Scientist: A tryptophan, the only one in the chain, sits among the helices of this site on the bacterial tRNA(fMet)-specific endonuclease VapC. What does a minibinder need to fit there?

The target is: MVIGLDTGFFIALMHKEKEALRLWNDLSLSDIPPVVSMLTIGELLYISFRLNKSDLGKQLAENIFIAANVVPVEREIVEKAAGLKASSGIPYVDSLILATFLISGCKEIHTTDKNHFSRVNTKGVKLFFHYLKKV

The starting binder, 81 residues long, is: MIKEEIKKDLKILDILIEEMKKAVKEGNGEVITPEMVEAAKKQVKKYKNMFKNGEDEEKVYILARRHIYKILFKLLLIQIN

The two are predicted to dock like this:
């Protein structure tokens, strides 16, 4: 089963949120890598730079590059994302990430962004919303 | 070359399993659970059997490296406050 993980999921994981930790442990048992957008790599690096933790951010990014299937933004993803934004009105970055998951054949998506991803018709794809404690 | 890399990665996985056991004993059982340690042992045994049998060496190489980095991610989380 192919699982998509967005930026919010990794933030929850770094905050040691219980369900995110459990999912990451379960993924260690799977031979199928999770799908992660290259945009998520960029967002995690940006966050680490803002926190003056660039060495940590680079280490986390390297681990994700190897542990997951990190998918770059390509023409098909851009075109799919434009359609998703036109039909749902969610931010274009969210549309690009969601398009990545859909094109990659994800059957489950793990995110903290209930407000945006719940607005999209993702027939045949289960959305799992992880808690992220507001800081 | 690939066989040598697989042998190296399987040894690294054995070392990382011991690090996970240590992390559990040191009170980091929230991040690394005893169940994860047992699952990792089972997964490494699977990779060793595939390698010994000469099965699908490219697959074993990919899976072992992915497993290493999934564990390293968790060990790094222990260091984050």
């Amino acid at each position: 089963m192919v699982i998509g993980l967005d930026t919010g999921f990794f933030i929850a994981l770094m905050h040691k949120e219980k369900e995110a930790l459990r999912l990451w442990n379960d993924l260690s048992l799977s031979d199928i890598p999770p799908v992660v957008s290259m945009l998520t790599i960029g967002e995690l690096l940006y966050i680490s730079f803002r926190l003056n933790k660039s060495d940590l951010g680079k280490q986390l990014a390297e681990n994700i590059f190897i542990a997951a299937n990190v998918v770059p933004v390509e023409r098909e993803i851009v075109e799919k994302a434009a359609g998703l934004k036109a039909s749902s009105g969610i931010p274009y970055v969210d549309s690009l990430i969601l398009a990545t998951f859909l094109i990659s054949g994800c059957k489950e998506i793990h995110t903290t962004d209930k407000n945006h991803f719940s607005r999209v018709n993702t027939k045949g794809v289960k959305l799992f919303f992880h808690y992220l404690k507001k800081v | 070359m690939i066989k040598e890399e697989i042998k190296k990665d399987l040894k690294i996985l054995d070392i990382l399993i011991e690090e996970m056991k240590k992390a559990v004993k040191e009170g980091n059982g929230e991040v690394i659970t005893p169940e994860m340690v047992e699952a990792a042992k089972k997964q490494v045994k699977k990779y060793k059997n595939m390698f010994k049998n000469g099965e699908d060496e490219e697959k074993v190489y990919i899976l072992a490296r992915r497993h290493i980095y999934k564990i390293l991610f968790k060990l790094l989380l222990i260091q984050i406050n």

Colleague: Every structure and outcome here is computed rather than measured, so each verdict on binding is a prediction from a modelled interface. The tryptophan is the target's Trp24. The binder's third helix lies across it and the neighbouring hydrophobic residues, while its second helix reaches the target's Leu29 and Asp31.

Scientist: What happens with Lys59Arg and Ala64Thr in the binder?

Colleague: The modelled interface improves, and this mutant becomes the current lead. Both positions are on helix 3. Lys59 has no stable partner on the target, whereas arginine forms a salt bridge with the target's Asp31, which also gains a hydrogen bond from the binder's Tyr47. Position 64 makes no lasting contact either way, so arginine is the likelier contributor, though it is not tested alone.

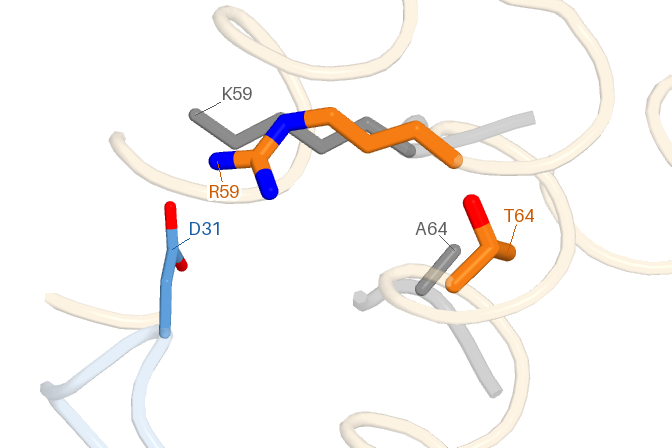
Lys59Arg and Ala64Thr with the target's Asp31, showing old side chains in gray, new ones in orange and the target residue in blue. In every panel, a dashed line is a polar contact in that particular model; the text follows the consensus of the predictions, so the two can differ.

Scientist: Building on that lead, what about Tyr69His with Leu77Phe?

Colleague: That pair is expected to hurt badly. On helix 3, His69 still lies against the target's Asn63 and Ile66 and adds a hydrogen bond to Asn63, while Phe77 stays on the target's Leu13 and Met14. However, binder positions 77 and 80 both lose backbone hydrogen bonds to the target's Lys16, which instead pairs with the binder's Glu30. The bulkier ring may displace the end of the helix.

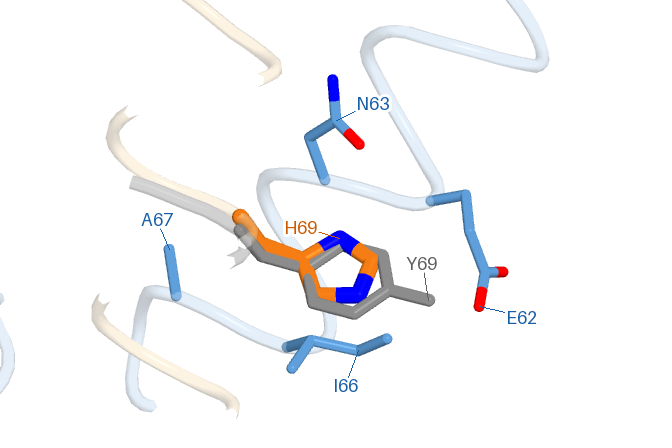
Tyr69His beside the target's Glu62, Asn63, Ile66 and Ala67.

Scientist: And Ala39Lys with Arg59Thr?

Colleague: The modelled interface deteriorates. Lysine on helix 2 touches the target's Leu29, as alanine does, but threonine gives up the salt bridge to the target's Asp31. Losing that charge pair is the plausible cost.

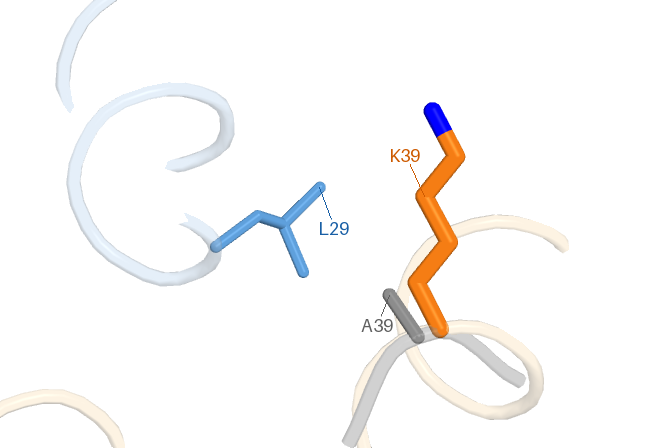
Ala39Lys beside the target's Leu29.

Scientist: How do Arg66Met, Lys70Val and Leu72Asn fare?

Colleague: They are expected to hurt greatly, and the mutant cannot be placed reliably on the target. In the current lead's helix 3, Arg66 rests on the target's Pro33 and Ala67, Lys70 hydrogen-bonds to the target backbone at Leu27 and Ser30, and Leu72 grazes the target's Asn63. A valine side chain cannot make those hydrogen bonds, but any of the substitutions could contribute.

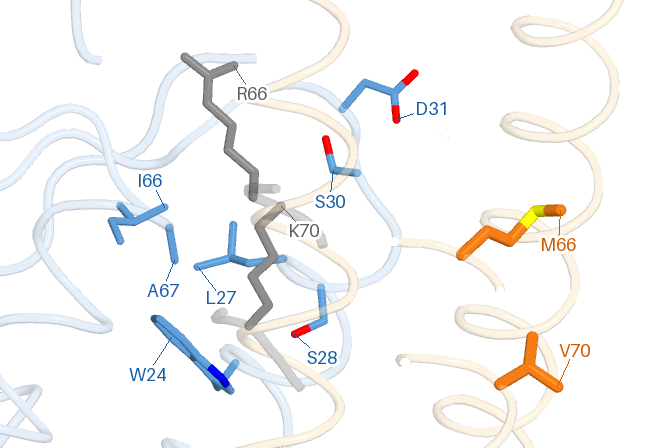
Lys70Val and Arg66Met laid onto the earlier design's pose, near target residues including Trp24, Leu27, Ser30 and Ala67.

Scientist: What do Leu63Met and Lys74Phe do?

Colleague: They make the modelled interface deteriorate. Both are on helix 3, where Met63 keeps leucine's contact with the target's Asp31. Phe74 still covers the target's Leu21 and Trp24 but cannot donate lysine's hydrogen bond to Asn25 beside them. Hydrogen bonds from the binder's Tyr47 and Lys70 also drop out, so lost polar contacts may be the cause.

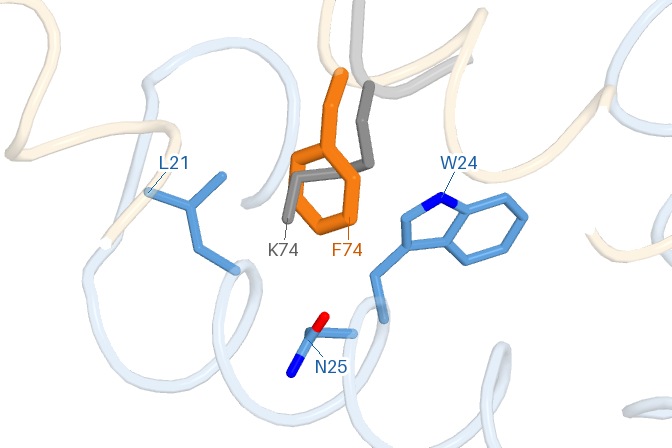
Lys74Phe with the target's Leu21, Trp24 and Asn25.

Scientist: Suppose the substitutions are Tyr69Trp and Phe73Tyr?

Colleague: The modelled interface deteriorates sharply, leaving no dependable binding arrangement. The binder's Tyr69 normally leans on the target's Asn63 and Ile66, and its Phe73 occupies a target pocket lined by Phe10, Leu13, Trp24, Leu60, Asn63 and Ile64. A hydroxyl may suit that mostly nonpolar pocket poorly, or the larger ring at 69 may not fit.

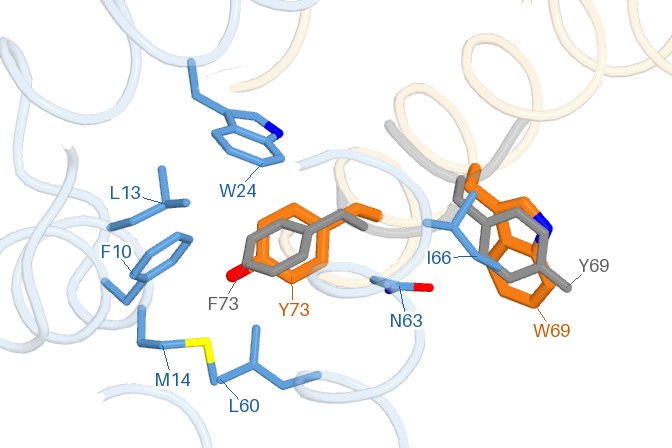
Phe73Tyr and Tyr69Trp among target residues including Phe10, Trp24, Leu60, Asn63 and Ile66.

Scientist: What about Gln43Tyr together with Ile78Glu?

Colleague: This mutant is expected to hurt binding severely, and its position on the target is uncertain. Gln43 on helix 2 hydrogen-bonds to the target's Asp31 in the current lead, while Ile78 on helix 3 only brushes the target's Lys16. That makes position 43 the stronger suspect, though the pair cannot settle it.

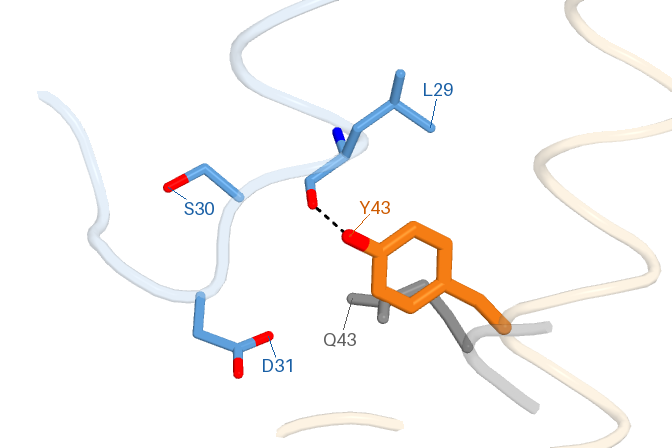
Gln43Tyr near the target's Leu29, Ser30 and Asp31.

Scientist: And Phe73Trp alone?

Colleague: It is expected to hurt greatly, with no trustworthy placement of the binder. The target pocket between Leu13, Trp24 and Leu60 accommodates phenylalanine but probably lacks room for tryptophan. A size limit would also fit the tyrosine mutant.

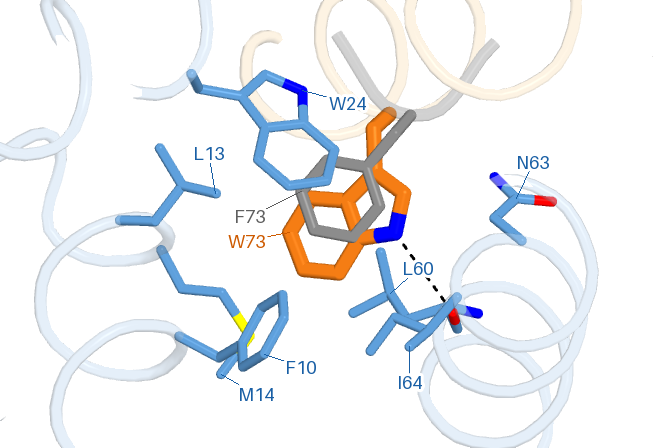
Phe73Trp among target residues including Phe10, Leu13, Trp24, Leu60 and Ile64.

Scientist: What comes of Arg66Leu with Leu72Met?

Colleague: A large deterioration of the modelled interface, again without a reliable docked structure. Leucine replaces the arginine lying on the target's Pro33 and Ala67, while the binder's Leu72 hardly meets the target. Arginine's reach or charge may matter, but both mutants that remove it also change position 72.

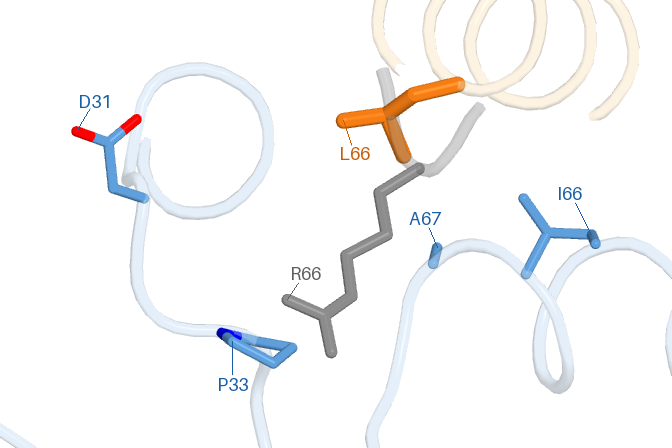
Arg66Leu with the target's Asp31, Pro33, Ile66 and Ala67.

Scientist: How about His67Phe, Leu72Arg and Phe73Leu?

Colleague: Together they are expected to help, and all three helix 3 substitutions join the current lead. Phe67 settles onto the target's Ser28, which histidine only skims. Arg72 stays peripheral. Leu73 holds the target's Leu13, Trp24, Leu60 and Asn63 but no longer reaches its Phe10 or Ile64. The binder's Gln43 gains a hydrogen bond to the target backbone at Leu29, and its Lys70 now touches the target's Trp24. The binder may seat better overall, though no single substitution can take the credit.

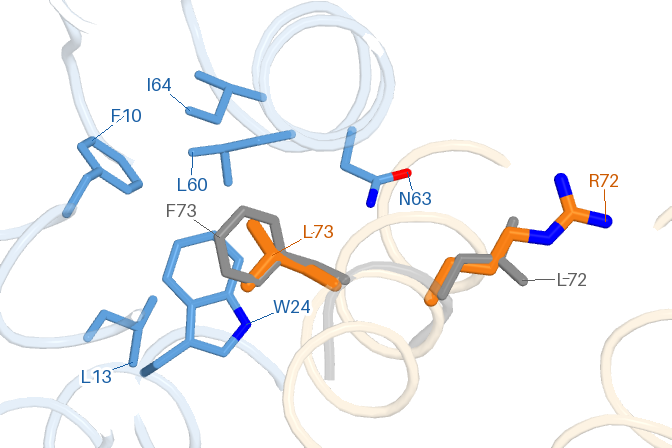
Phe73Leu and Leu72Arg with the target's Phe10, Leu13, Trp24, Leu60, Asn63 and Ile64.

Scientist: What does Lys70Phe do?

Colleague: The modelled interface improves greatly, making this the current lead. The ring keeps lysine's contacts with the target's Trp24, Leu27, Ser28 and Ala67 and adds its Pro34, and the backbone hydrogen bond to Trp24 survives. The binder's Gln43 and Phe67 also close onto the target's Leu29. Lysine's hydrogen bonds to the target backbone disappear, as do those from binder residues 43 and 47 to the target's Asp31. Filling this largely hydrophobic hollow apparently outweighs those losses.

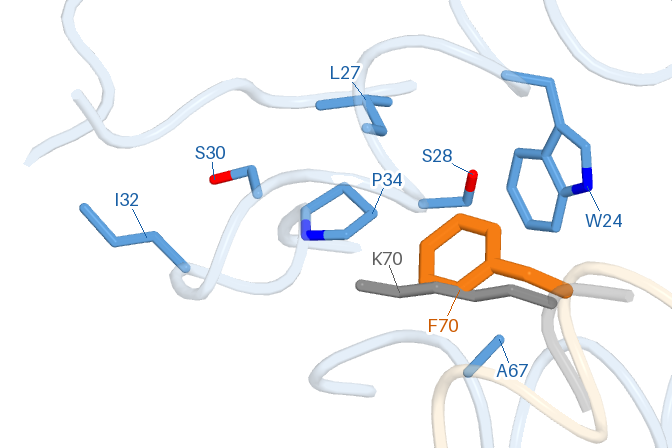
Lys70Phe among target residues including Trp24, Leu27, Ser28, Pro34 and Ala67.

Scientist: And Glu30Arg, Arg59Glu and Phe67Val?

Colleague: That combination is expected to hurt. Arg30, in a binder loop, gains a hydrogen bond to the target backbone at Lys16. But Glu59 puts a negative charge beside the target's Asp31 in place of a salt bridge, and Val67 loses the target's Leu29 and scarcely reaches its Ser28. Repulsion and thinner packing probably outweigh the contacts gained here and elsewhere.

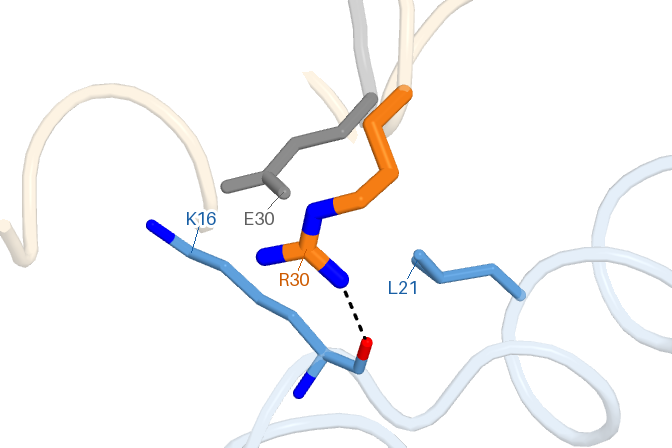
Glu30Arg with the target's Lys16 and Leu21.

Scientist: What happens with Gln43Tyr by itself?

Colleague: The modelled interface deteriorates drastically, and no convincing placement emerges. In the current lead, glutamine nestles against the target's Leu29 and hydrogen-bonds to its backbone. A rigid aromatic ring is probably too large there, which could also explain the earlier mutant containing it.

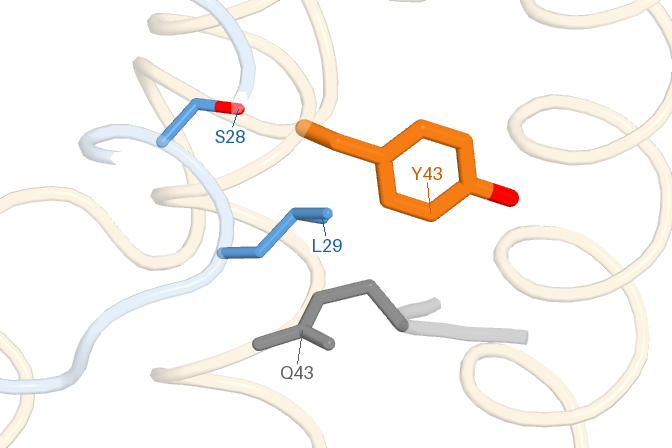
Gln43Tyr laid onto the earlier design's pose, beside the target's Ser28 and Leu29.

Scientist: What about Ala39Leu, Phe70Gly and Leu77Glu?

Colleague: They are expected to hurt heavily, leaving the binding arrangement unresolved. Glycine removes the ring beside the target's Trp24 and tends to destabilize helices. Glutamate brings charge to where leucine meets the target's Leu13 and Met14, and Leu39 adds bulk facing the target's Leu29. Each is a possible cause.

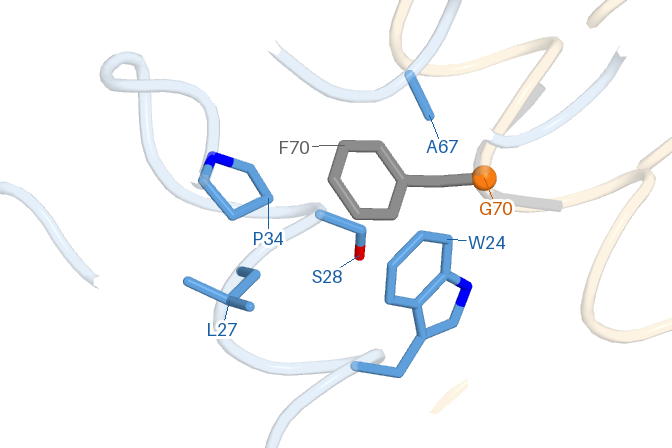
Phe70Gly laid onto the earlier design's pose, with the target's Trp24, Leu27, Ser28, Pro34 and Ala67.

Scientist: How does the reversal Leu73Phe compare?

Colleague: The modelled interface is essentially unchanged, so the current lead keeps leucine. Phenylalanine regains the target's Phe10 and Ile64 without a clear benefit. The pocket seems to accept either residue, suggesting that the earlier gain with Phe73Leu owes more to its companion substitutions.

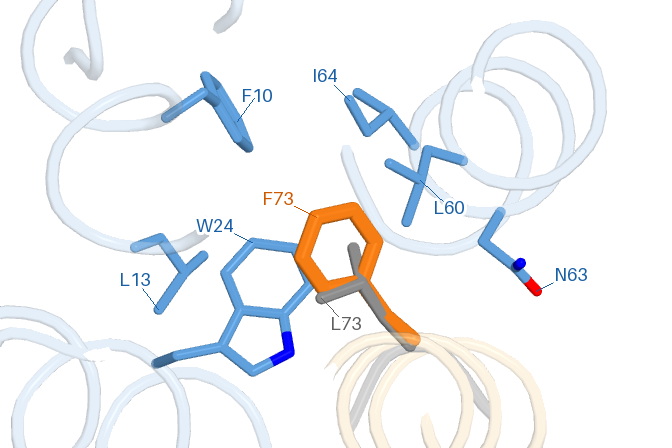
Leu73Phe with the target's Phe10, Leu13, Trp24, Leu60, Asn63 and Ile64.

Scientist: And Phe70Ile with Arg72Leu?

Colleague: Here the modelled interface deteriorates steeply. Isoleucine retains the target's Trp24 and Ser28 but misses its Leu27, Pro34 and Ala67, and the binder's Gln43 and Phe67 let go of the target's Leu29. Position 72 stays marginal either way, so the likely lesson is that position 70 needs the ring's reach and shape as well as its hydrophobicity.

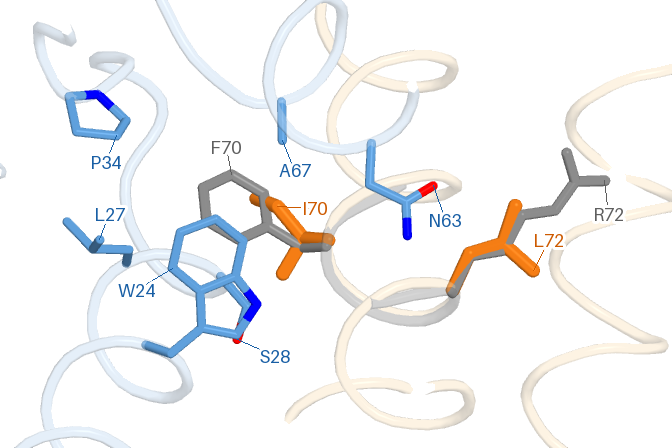
Phe70Ile and Arg72Leu with the target's Trp24, Leu27, Ser28, Pro34, Asn63 and Ala67.

Scientist: What do Leu76Phe and Ile80Met change?

Colleague: They are expected neither to help nor to hurt appreciably, and the current lead stands. Near the end of helix 3, Phe76 adds the target's Met14 to its contacts with Leu56, Gln59 and Leu60, while Met80 keeps that methionine but loses Leu56. The gain and loss may offset each other.

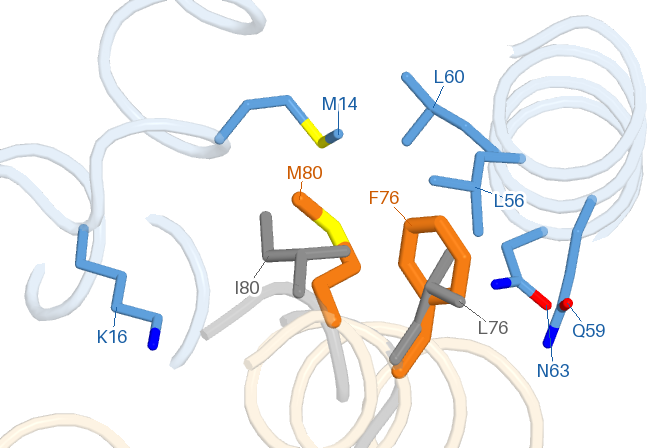
Leu76Phe and Ile80Met near target residues including Met14, Leu56, Gln59 and Leu60.

Scientist: And Ile62Thr?

Colleague: The modelled interface holds about level, and the substitution is not kept. Neither side chain at this helix 3 position makes a persistent contact with the target, which probably explains it.

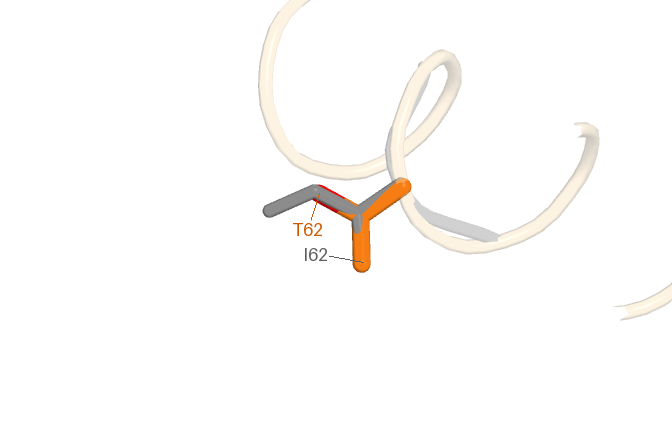
Ile62Thr, with no target residue close enough to be drawn.

Scientist: Which design is best overall?

Colleague: The one carrying Lys59Arg, Ala64Thr, His67Phe, Lys70Phe, Leu72Arg and Phe73Leu. Its interface is confidently predicted and greatly improved over the starting model.

Its sequence is: MIKEEIKKDLKILDILIEEMKKAVKEGNGEVITPEMVEAAKKQVKKYKNMFKNGEDEERVYILTRRFIYFIRLKLLLIQIN

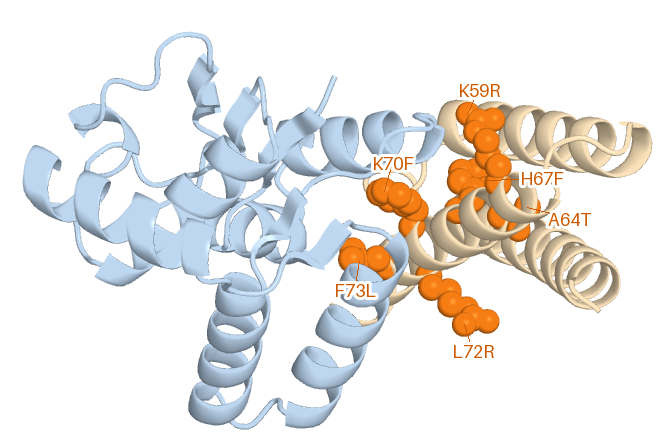
The whole final complex, with the target pale blue, the binder pale orange and side chains that differ from the start as orange spheres.

Scientist: So what does this target want from a binder?

Colleague: The predictions favor a helix with a closely fitted hydrophobic face over the target's Trp24. On the binder, that means phenylalanine at 70, the clearest single gain, and leucine or phenylalanine at 73, with Phe67, Tyr69, Leu76 and Leu77 extending the packing. Around that face they favor polar partners: Gln43 at the target's Leu29, positive Lys46 and Arg59 by its Asp31, Arg66 on its Pro33, and Lys74 at its Asn25. Apart from binder positions 43, 70 and 73, these preferences rest on combined substitutions or on contacts alone.

The predictions argue against tryptophan at binder position 73 and tyrosine at 43. Less directly, they disfavor tyrosine at 73, small or branched residues at 70, and a negative charge facing the target's Asp31.